The target is a cyclase from Lysobacter sp.

Target sequence: MHNEYIQVRYRVRDYARWRAVFDDDTVHQRKADVFVRHVLHDEKDPNQITLIAQIKNRAGPVSLSRRKNLDELIEKAGVLRDTVRYRWLGER

Starting nanobody, numbered sequentially along the chain: QVQLQESGGGLVQAGGSLRLSCAASGSFSNIMGIGWYRQAPGKEREFVAAILTDGSTDYADSVKGRFTISRDNAKNTVYLQMNSLKPEDTAVYYCAVERLGRSRLDYWGQGTQVTVSS

Co-folded model of the target and the binder:
């Protein structure tokens, strides 16, 4: 048995604004079995975010993207949609 | 980006089967998969099934055991096999990309009508 992870990267307009929205969303993430372990930003660009989250299954993080209020959350947090990238990661 | 074309809809009696196809073209980079959604008259569009790029699948509870999503990578086509159809499955069915941060304006097909008569 091995842990599964997702790396999510994106750019935000303002880190502090993004962080407040992100922290408020933690309960919904946990309900989808998404457990953020690291919140990182690029050393030279604090608005370039990298998240490492442990997941129970790959459907969990995808299901969060189906939420009805997603457009509202993205706009409130200031995430630049065209910059969102992901990568499935495993532990060896 | 990705362009999607649905086909395979039609009229079928309750208990019958249909197979929907979603032909995809363009770039698949940065998408997580392809999903099927449906919208009945006067109702909100709802999730039906998805197949992710690694082949894993997800289903709405209302269709588990009756619908099967699959993919043919050689043809860039995703299929939705619908068995044991019920009148409440009547809707326009759409395929769409699955990705994080999905917009309502994201890549959707034109839709294909499925009508299940009692």
């Amino acid at each position: 048995m091995h842990n599964e992870y997702i790396q999510v990267r994106y750019r935000v307009r303002d880190y502090a604004r993004w962080r407040a929205v992100f922290d408020d969303d933690t309960v919904h993430q946990r309900k989808a079995d998404v457990f953020v372990r690291h919140v990182l930003h690029d050393e030279k660009d604090p608005n370039q975010i990298t998240l490492i989250a442990q997941i129970k299954n790959r459907a969990g993080p995808v299901s969060l993207s189906r939420r009805k209020n997603l457009d509202e959350l993205i706009e409130k947090a200031g995430v630049l949609r065209d910059t969102v990238r992901y990568r499935w990661l495993g532990e060896r | 980006q990705v362009q999607l074309q649905e086909s395979g809809g039609g009229l079928v009696q309750a208990g019958g089967s249909l197979r929907l196809s979603c032909a995809a073209s363009g770039s698949f980079s940065n998408i997580m998969g392809i999903g099927w959604y449906r919208q009945a008259p006067g109702k909100e569009r709802e999730f039906v099934a998805a197949i992710l790029t690694d082949g894993s699948t997800d289903y709405a509870d209302s269709v588990k055991g009756r619908f099967t999503i699959s993919r043919d990578n050689a043809k860039n086509t995703v299929y939705l096999q619908m068995n044991s159809l019920k009148p409440e499955d009547t809707a326009v069915y759409y395929c769409a990309v699955e990705r994080l941060g999905r917009s309502r304006l994201d890549y959707w097909g034109q839709g294909t009508q499925v009508t299940v008569s009692s």

All structures and effects described here come from comparing computer predictions, and none has been measured.

Round 1 makes the binder substitutions Ile31→Val in CDR1 and Arg104→Lys in CDR3. Ile31 hydrogen-bonds through its backbone to target Tyr86, and Arg104 forms a salt bridge with target Asp71. Relative to the starting design, which is the first incumbent, the variant is predicted to bind about the same, and it is not kept. Val31 retains the backbone bond, while Lys104 only grazes Asp71, suggesting that the salt bridge contributes little.

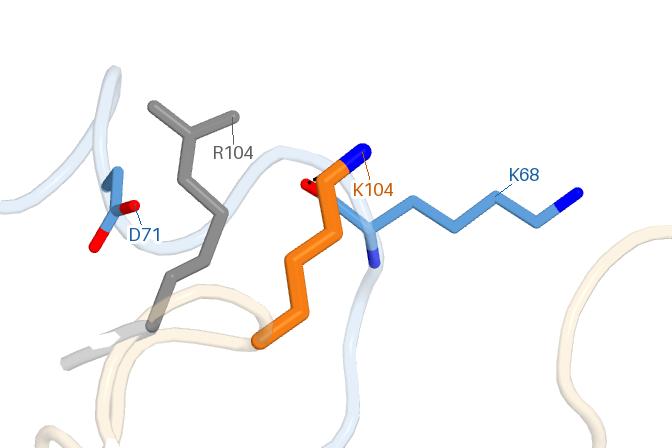
Arg104→Lys near target Lys68 and Asp71, with the old side chain in gray, the new one in orange and target residues in blue. Here and below, any dashes link polar atoms that lie close in one sampled model; the text follows the consensus of the predictions, so the two can differ.

Round 2 pairs Ile31→Leu with Arg99→Lys in CDR3. The original residues make backbone hydrogen bonds to target Tyr86 and Ser65, respectively. The computed effect on binding is essentially flat, so the incumbent stays. Leu31 keeps its bond, and Lys99 has little contact with Ser65. Position 31 seems indifferent among similar aliphatic side chains, as suits a contact made by the main chain.

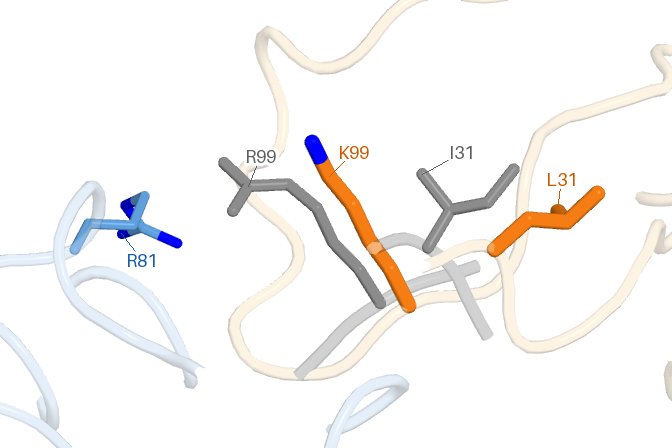
Ile31→Leu and Arg99→Lys, shown with target Arg81.

Round 3 tries Asp54→Tyr in CDR2, where the aspartate lies against target Arg58 and forms a salt bridge with it. The predicted binding outlook is negative, and the substitution is dropped. The variant has no reliably predicted placement on the target. Tyrosine removes the charge pairing and adds a large ring, and either could be responsible.

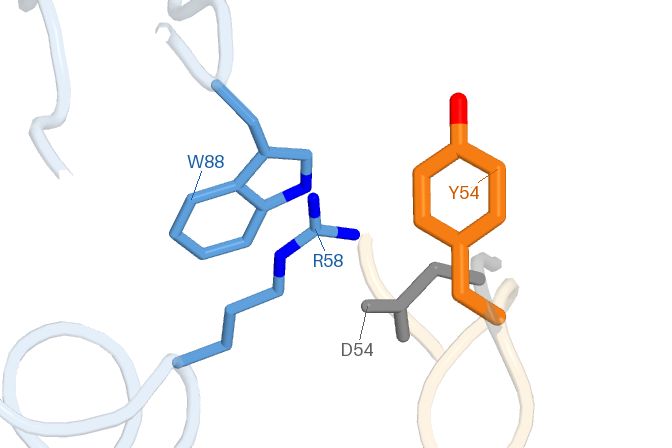
Asp54→Tyr, shown with target Arg58 and Trp88.

Round 4 combines Leu52→Tyr and Thr53→Trp in CDR2. Leu52 rests on Arg58 and Val62 in a target helix, while Thr53 just brushes Tyr86 and Trp88 on a target strand. Predicted binding is far weaker than the incumbent's, and neither substitution is kept. No dependable binding geometry emerges. Adjacent aromatic side chains may be too bulky here, though their effects cannot be separated.

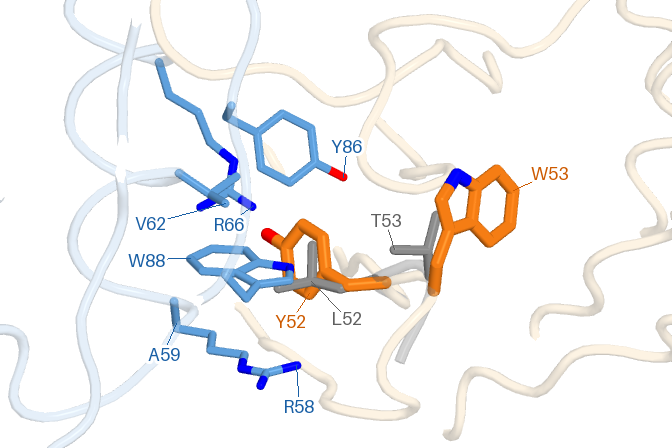
Leu52→Tyr and Thr53→Trp laid onto the earlier design's pose, with target Arg58, Val62, Tyr86 and Trp88.

Round 5 introduces Met32→Trp in CDR1 along with Leu52→Glu. Met32 sits against target Val62, Tyr86 and Trp88, and Leu52 shares Val62 and also touches Arg58. This variant is expected to bind far worse than the incumbent and is discarded. Its position on the target is again uncertain. A rigid indole may crowd the space that methionine occupies, and glutamate brings a charge to a largely nonpolar contact.

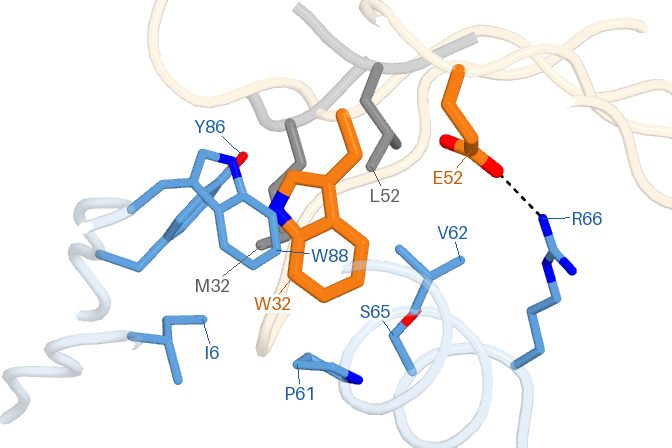
Met32→Trp and Leu52→Glu, shown with target Val62, Arg66, Tyr86 and Trp88.

Round 6 makes Asp54→Gly and, in CDR3, Gly101→Trp. Asp54 pairs with target Arg58, and Gly101 offers only a backbone hydrogen bond to target Arg81. The computed effect on binding is strongly positive, and the variant becomes the incumbent.

Trp101 nestles among target Tyr10, Leu70, Leu73, Ile74, Val79, Arg81 and Val84, and its backbone bonds to Ser65. Gly54 hardly reaches target Arg58, but binder Thr53 gains hydrogen bonds to that residue and to Trp88. Burying a large ring in a mostly hydrophobic pocket that glycine could not fill is the likeliest explanation, although neither substitution is tested alone.

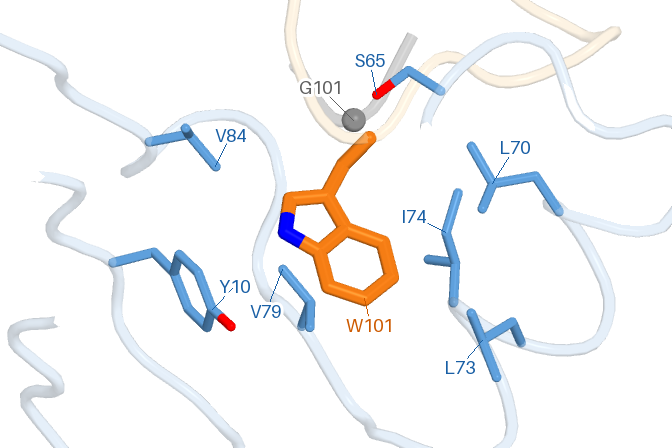
Gly101→Trp, shown with target Tyr10, Ser65, Leu70, Leu73, Ile74, Val79 and Val84.

Round 7 tests Arg104→Ser. In the incumbent, Arg104 holds target Asp71 through both a salt bridge and a backbone hydrogen bond. The modelled binding outlook is positive, and Ser104 is carried forward. Serine keeps the backbone bond and replaces the salt bridge with another hydrogen bond to Asp71. A short polar side chain may meet the carboxylate with less loss of flexibility than a long one, which would also fit the lack of benefit from lysine.

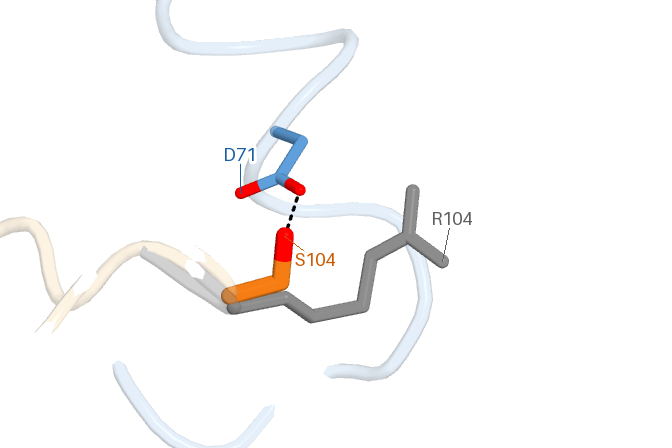
Arg104→Ser, shown with target Asp71.

Round 8 changes neighbors in CDR3, Glu98→Asp and Arg99→Ser. Glu98 touches target Val62 and forms a salt bridge with Arg66. Arg99 bonds through its backbone to target Ser65 and also bonds to the backbone of Arg81, close to that residue's own positive charge. Binding is predicted to be much weaker than the incumbent's, so both original residues stay. The variant finds no well-defined pose. Aspartate may be too short to reach Arg66, and serine may give up useful reach at position 99.

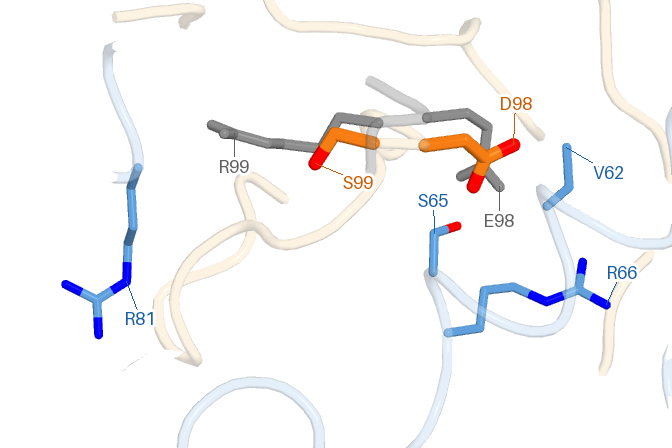
Glu98→Asp and Arg99→Ser, shown with target Val62, Ser65, Arg66 and Arg81.

Round 9 makes Asn30→Glu and Met32→Val in CDR1. Asn30 leans on target Arg85, and Met32 on Val62, Tyr86 and Trp88. The variant is predicted to bind worse than the incumbent and is set aside.

Val32 keeps methionine's partners, but Glu30 forms no salt bridge with target Arg85 and only skims Tyr86. Binder Ile31 loses its bond to Tyr86, and Thr53 loses those to Tyr86 and Trp88. Thr53 does gain a bond to target Arg58, and binder Leu100 adds packing on Val62 and Tyr86, but these apparently do not make up for the looser hold on the strand.

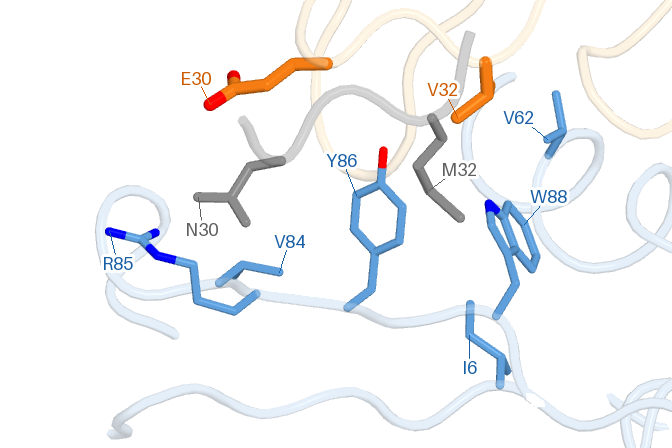
Asn30→Glu and Met32→Val, shown with target Val62, Arg85, Tyr86 and Trp88.

Round 10 combines Met32→Asp with Gly54→Asp, which restores the starting residue at 54. Met32 covers target Val62, Tyr86 and Trp88, while Gly54 scarcely contacts Arg58. The computed effect on binding is positive, and this pair enters the incumbent.

Asp32 lies against target Tyr86 and Trp88 and hydrogen-bonds to both, while Asp54 rests on Arg58 and bonds to its backbone. The pose shifts: binder Ser56 now touches target Asn57 and bonds to the backbone of Ala59, and Thr53 trades its backbone bond to Arg58 for a side-chain one. Binder Asn30 and Ile31 let go of target Arg85 and Tyr86. Tyrosine's hydroxyl and tryptophan's ring NH can both donate to a carboxylate, which may explain why aspartate suits this aromatic patch, though the gain belongs to the pair.

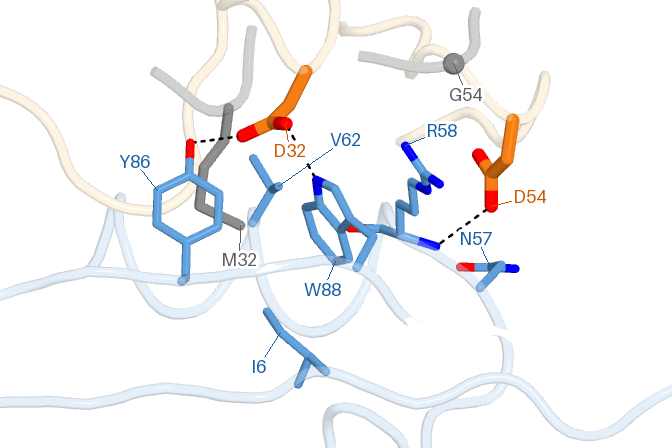
Met32→Asp and Gly54→Asp, shown with target Asn57, Arg58, Val62, Tyr86 and Trp88.

Round 11 tries Ser103→Thr in CDR3, where serine has no persistent contact with the target in the current pose. The predicted binding outlook is neutral, and Ser103 remains. Threonine makes no lasting contact either, so its extra methyl group presumably has nothing to engage.

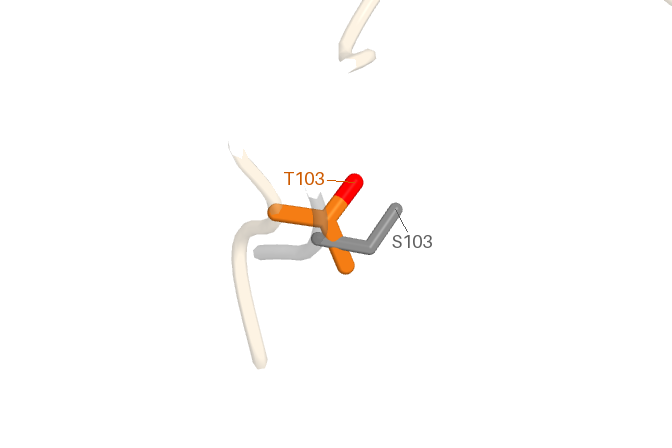
Ser103→Thr, with no target residue near enough to draw.

Round 12 makes Thr53→Ile and Asp58→Tyr in CDR2. Binder Thr53 hydrogen-bonds to target Arg58, and binder Asp58 forms a salt bridge with target Arg66. Predicted binding falls far below the incumbent's, and the variant is dropped. Ile53 still touches target Arg58, and Tyr58 lies against target Ser63 and Arg66, but both polar links are gone. Binder Arg99 gains a backbone bond to Arg66, while Leu100 loses target Ile6. Packing alone seems a poor replacement for polar pairing with these arginines.

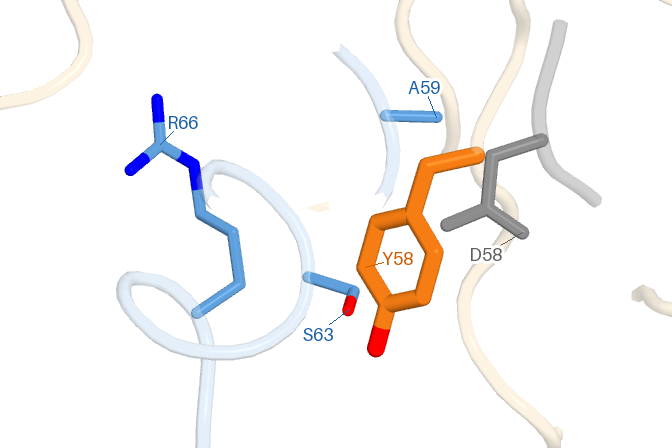
Binder Asp58→Tyr, shown with target Ala59, Ser63 and Arg66.

Round 13 pairs Asp54→Gln with Leu100→Pro in CDR3. Asp54 contacts target Arg58 and bonds to its backbone, and Leu100 sits among target Ile6, Pro61, Val62, Tyr86 and Trp88. The variant is predicted to bind far worse than the incumbent, which stands.

Pro100 touches the same residues as leucine. Gln54 stays against target Arg58 without the hydrogen bond, and binder Ser56 loses its bond to Ala59. Binder Glu98 and Arg102 pick up contacts with target Val62 and Leu70. The lost CDR2 bonds may matter, and proline may strain CDR3 in a way the contacts do not reveal.

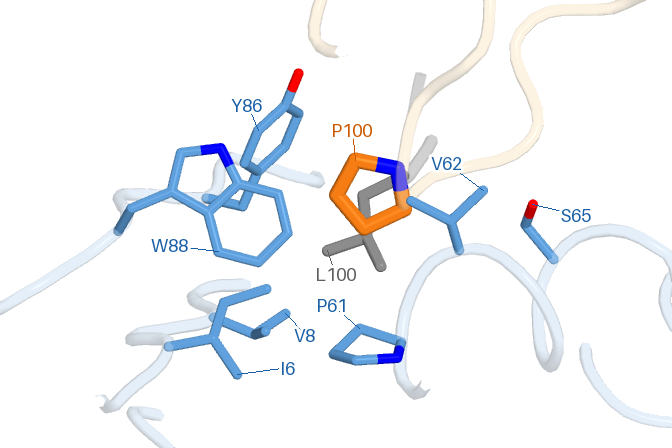
Leu100→Pro, shown with target Ile6, Pro61, Val62, Tyr86 and Trp88.

Round 14 tests Leu52→Lys alone. Leucine now lies across target Arg58, Ala59 and Val62. The computed effect on binding is strongly negative, so Leu52 stays. The variant cannot be placed with confidence. Lysine probably fits poorly because it puts a positive charge on a nonpolar stretch of helix flanked by target arginines.

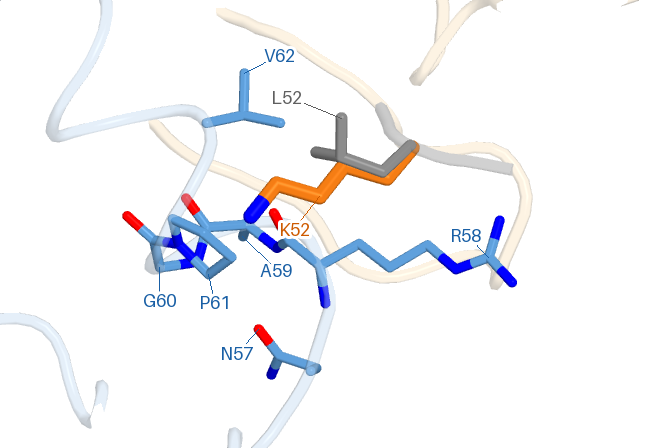
Leu52→Lys laid onto the earlier design's pose, with target Arg58, Ala59, Pro61 and Val62.

Round 15 combines Leu52→Glu with Ser56→Val in CDR2. Leu52 covers that same stretch of helix, and Ser56 touches target Asn57 and bonds to the backbone of Ala59. The modelled binding outlook is very negative, and neither substitution is adopted.

Glu52 keeps leucine's partners and even forms a salt bridge with target Arg66, and binder Glu98 gains contact with Val62. Val56 touches target Asn57 and Ala59 but has no hydroxyl to bond with. The new salt bridge apparently cannot offset partly burying a charge, losing serine's bond, or both.

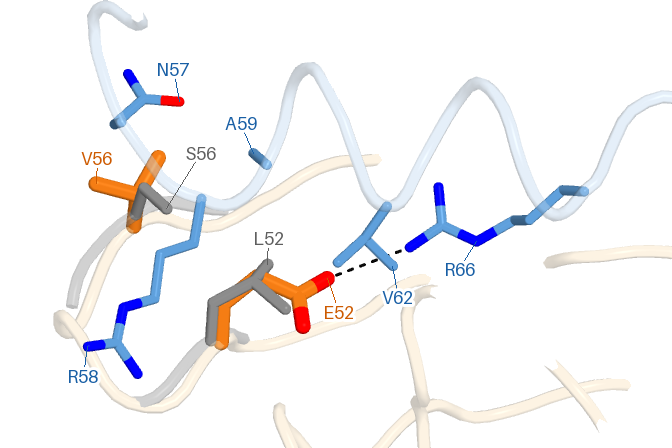
Leu52→Glu and Ser56→Val, shown with target Asn57, Arg58, Ala59, Val62 and Arg66.

Round 16 makes Ser56→Thr and Arg99→Tyr. Ser56 engages target Asn57 and the Ala59 backbone, while Arg99 now only brushes target Val62, Ser65 and Tyr86. Binding is expected to be far weaker than the incumbent's, and the variant is not kept. Thr56 touches Asn57 but loses the bond to Ala59, and Tyr99 gains a backbone bond to Ser65. Threonine's methyl group may misalign its hydroxyl, but these small contact changes do not fully explain so large a drop.

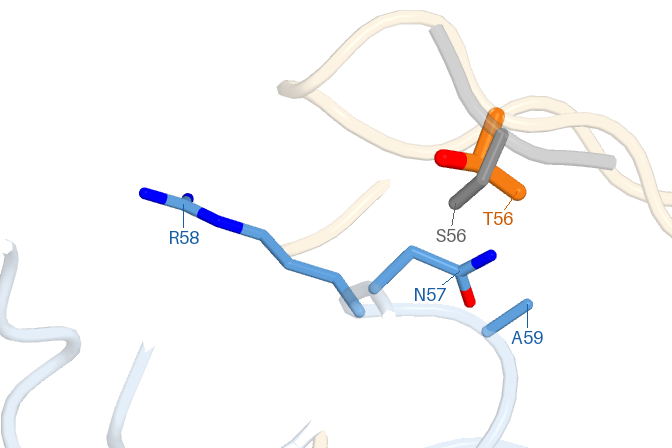
Ser56→Thr, shown with target Asn57, Arg58 and Ala59.

The best design overall is the incumbent from round 10, which differs from the start by Met32→Asp, Gly101→Trp and Arg104→Ser. It is predicted to bind far better than the starting nanobody, with a confidently modelled interface.

Its sequence is: QVQLQESGGGLVQAGGSLRLSCAASGSFSNIDGIGWYRQAPGKEREFVAAILTDGSTDYADSVKGRFTISRDNAKNTVYLQMNSLKPEDTAVYYCAVERLWRSSLDYWGQGTQVTVSS

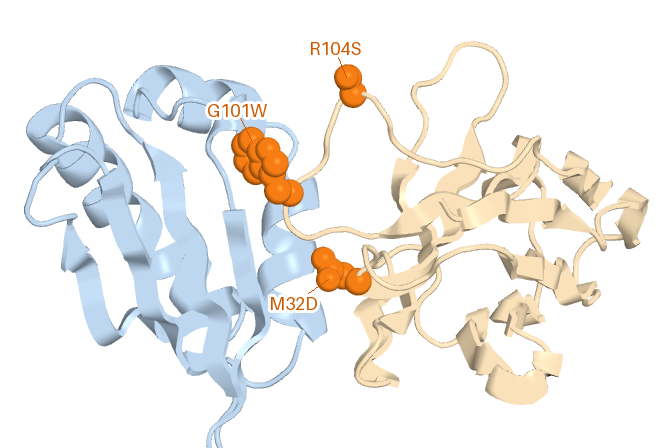
The whole final complex, with the target in pale blue, the binder in pale orange and side chains that differ from the start as orange spheres.

The predictions favor a binder that sets hydrophobic side chains between the target's helices and strands and surrounds them with short polar ones. Tryptophan at binder position 101 ends up against target Ile74, Arg81, Val84 and Tyr86. Leucine at 100 covers the patch around target Ile6, Pro61 and Val62, and leucine at 52 lies along target Arg58, Ala59 and Val62.

Among the binder's polar residues, Asp32 hydrogen-bonds to target Tyr86 and Trp88, Thr53 and Asp54 hold target Arg58, and Ser56 reaches the target's Ala59 backbone. Target Arg66 is met by binder Asp58 and Glu98, supported by a hydrogen bond from framework Tyr37 and packing from Phe47. Serine is favored over arginine at binder position 104, although it is not among the final design's main contacts. Positions 31 and 103 tolerate the conservative substitutions tried.

The predictions disfavor charge at binder position 52, aromatic bulk at 52 to 54, proline at 100, and substitutions that give up the bond from Ser56 or the acidic reach to target Arg66. Only Lys52 and Tyr54 are shown to be unfavorable on their own, so the other cautions rest on paired substitutions and are less certain.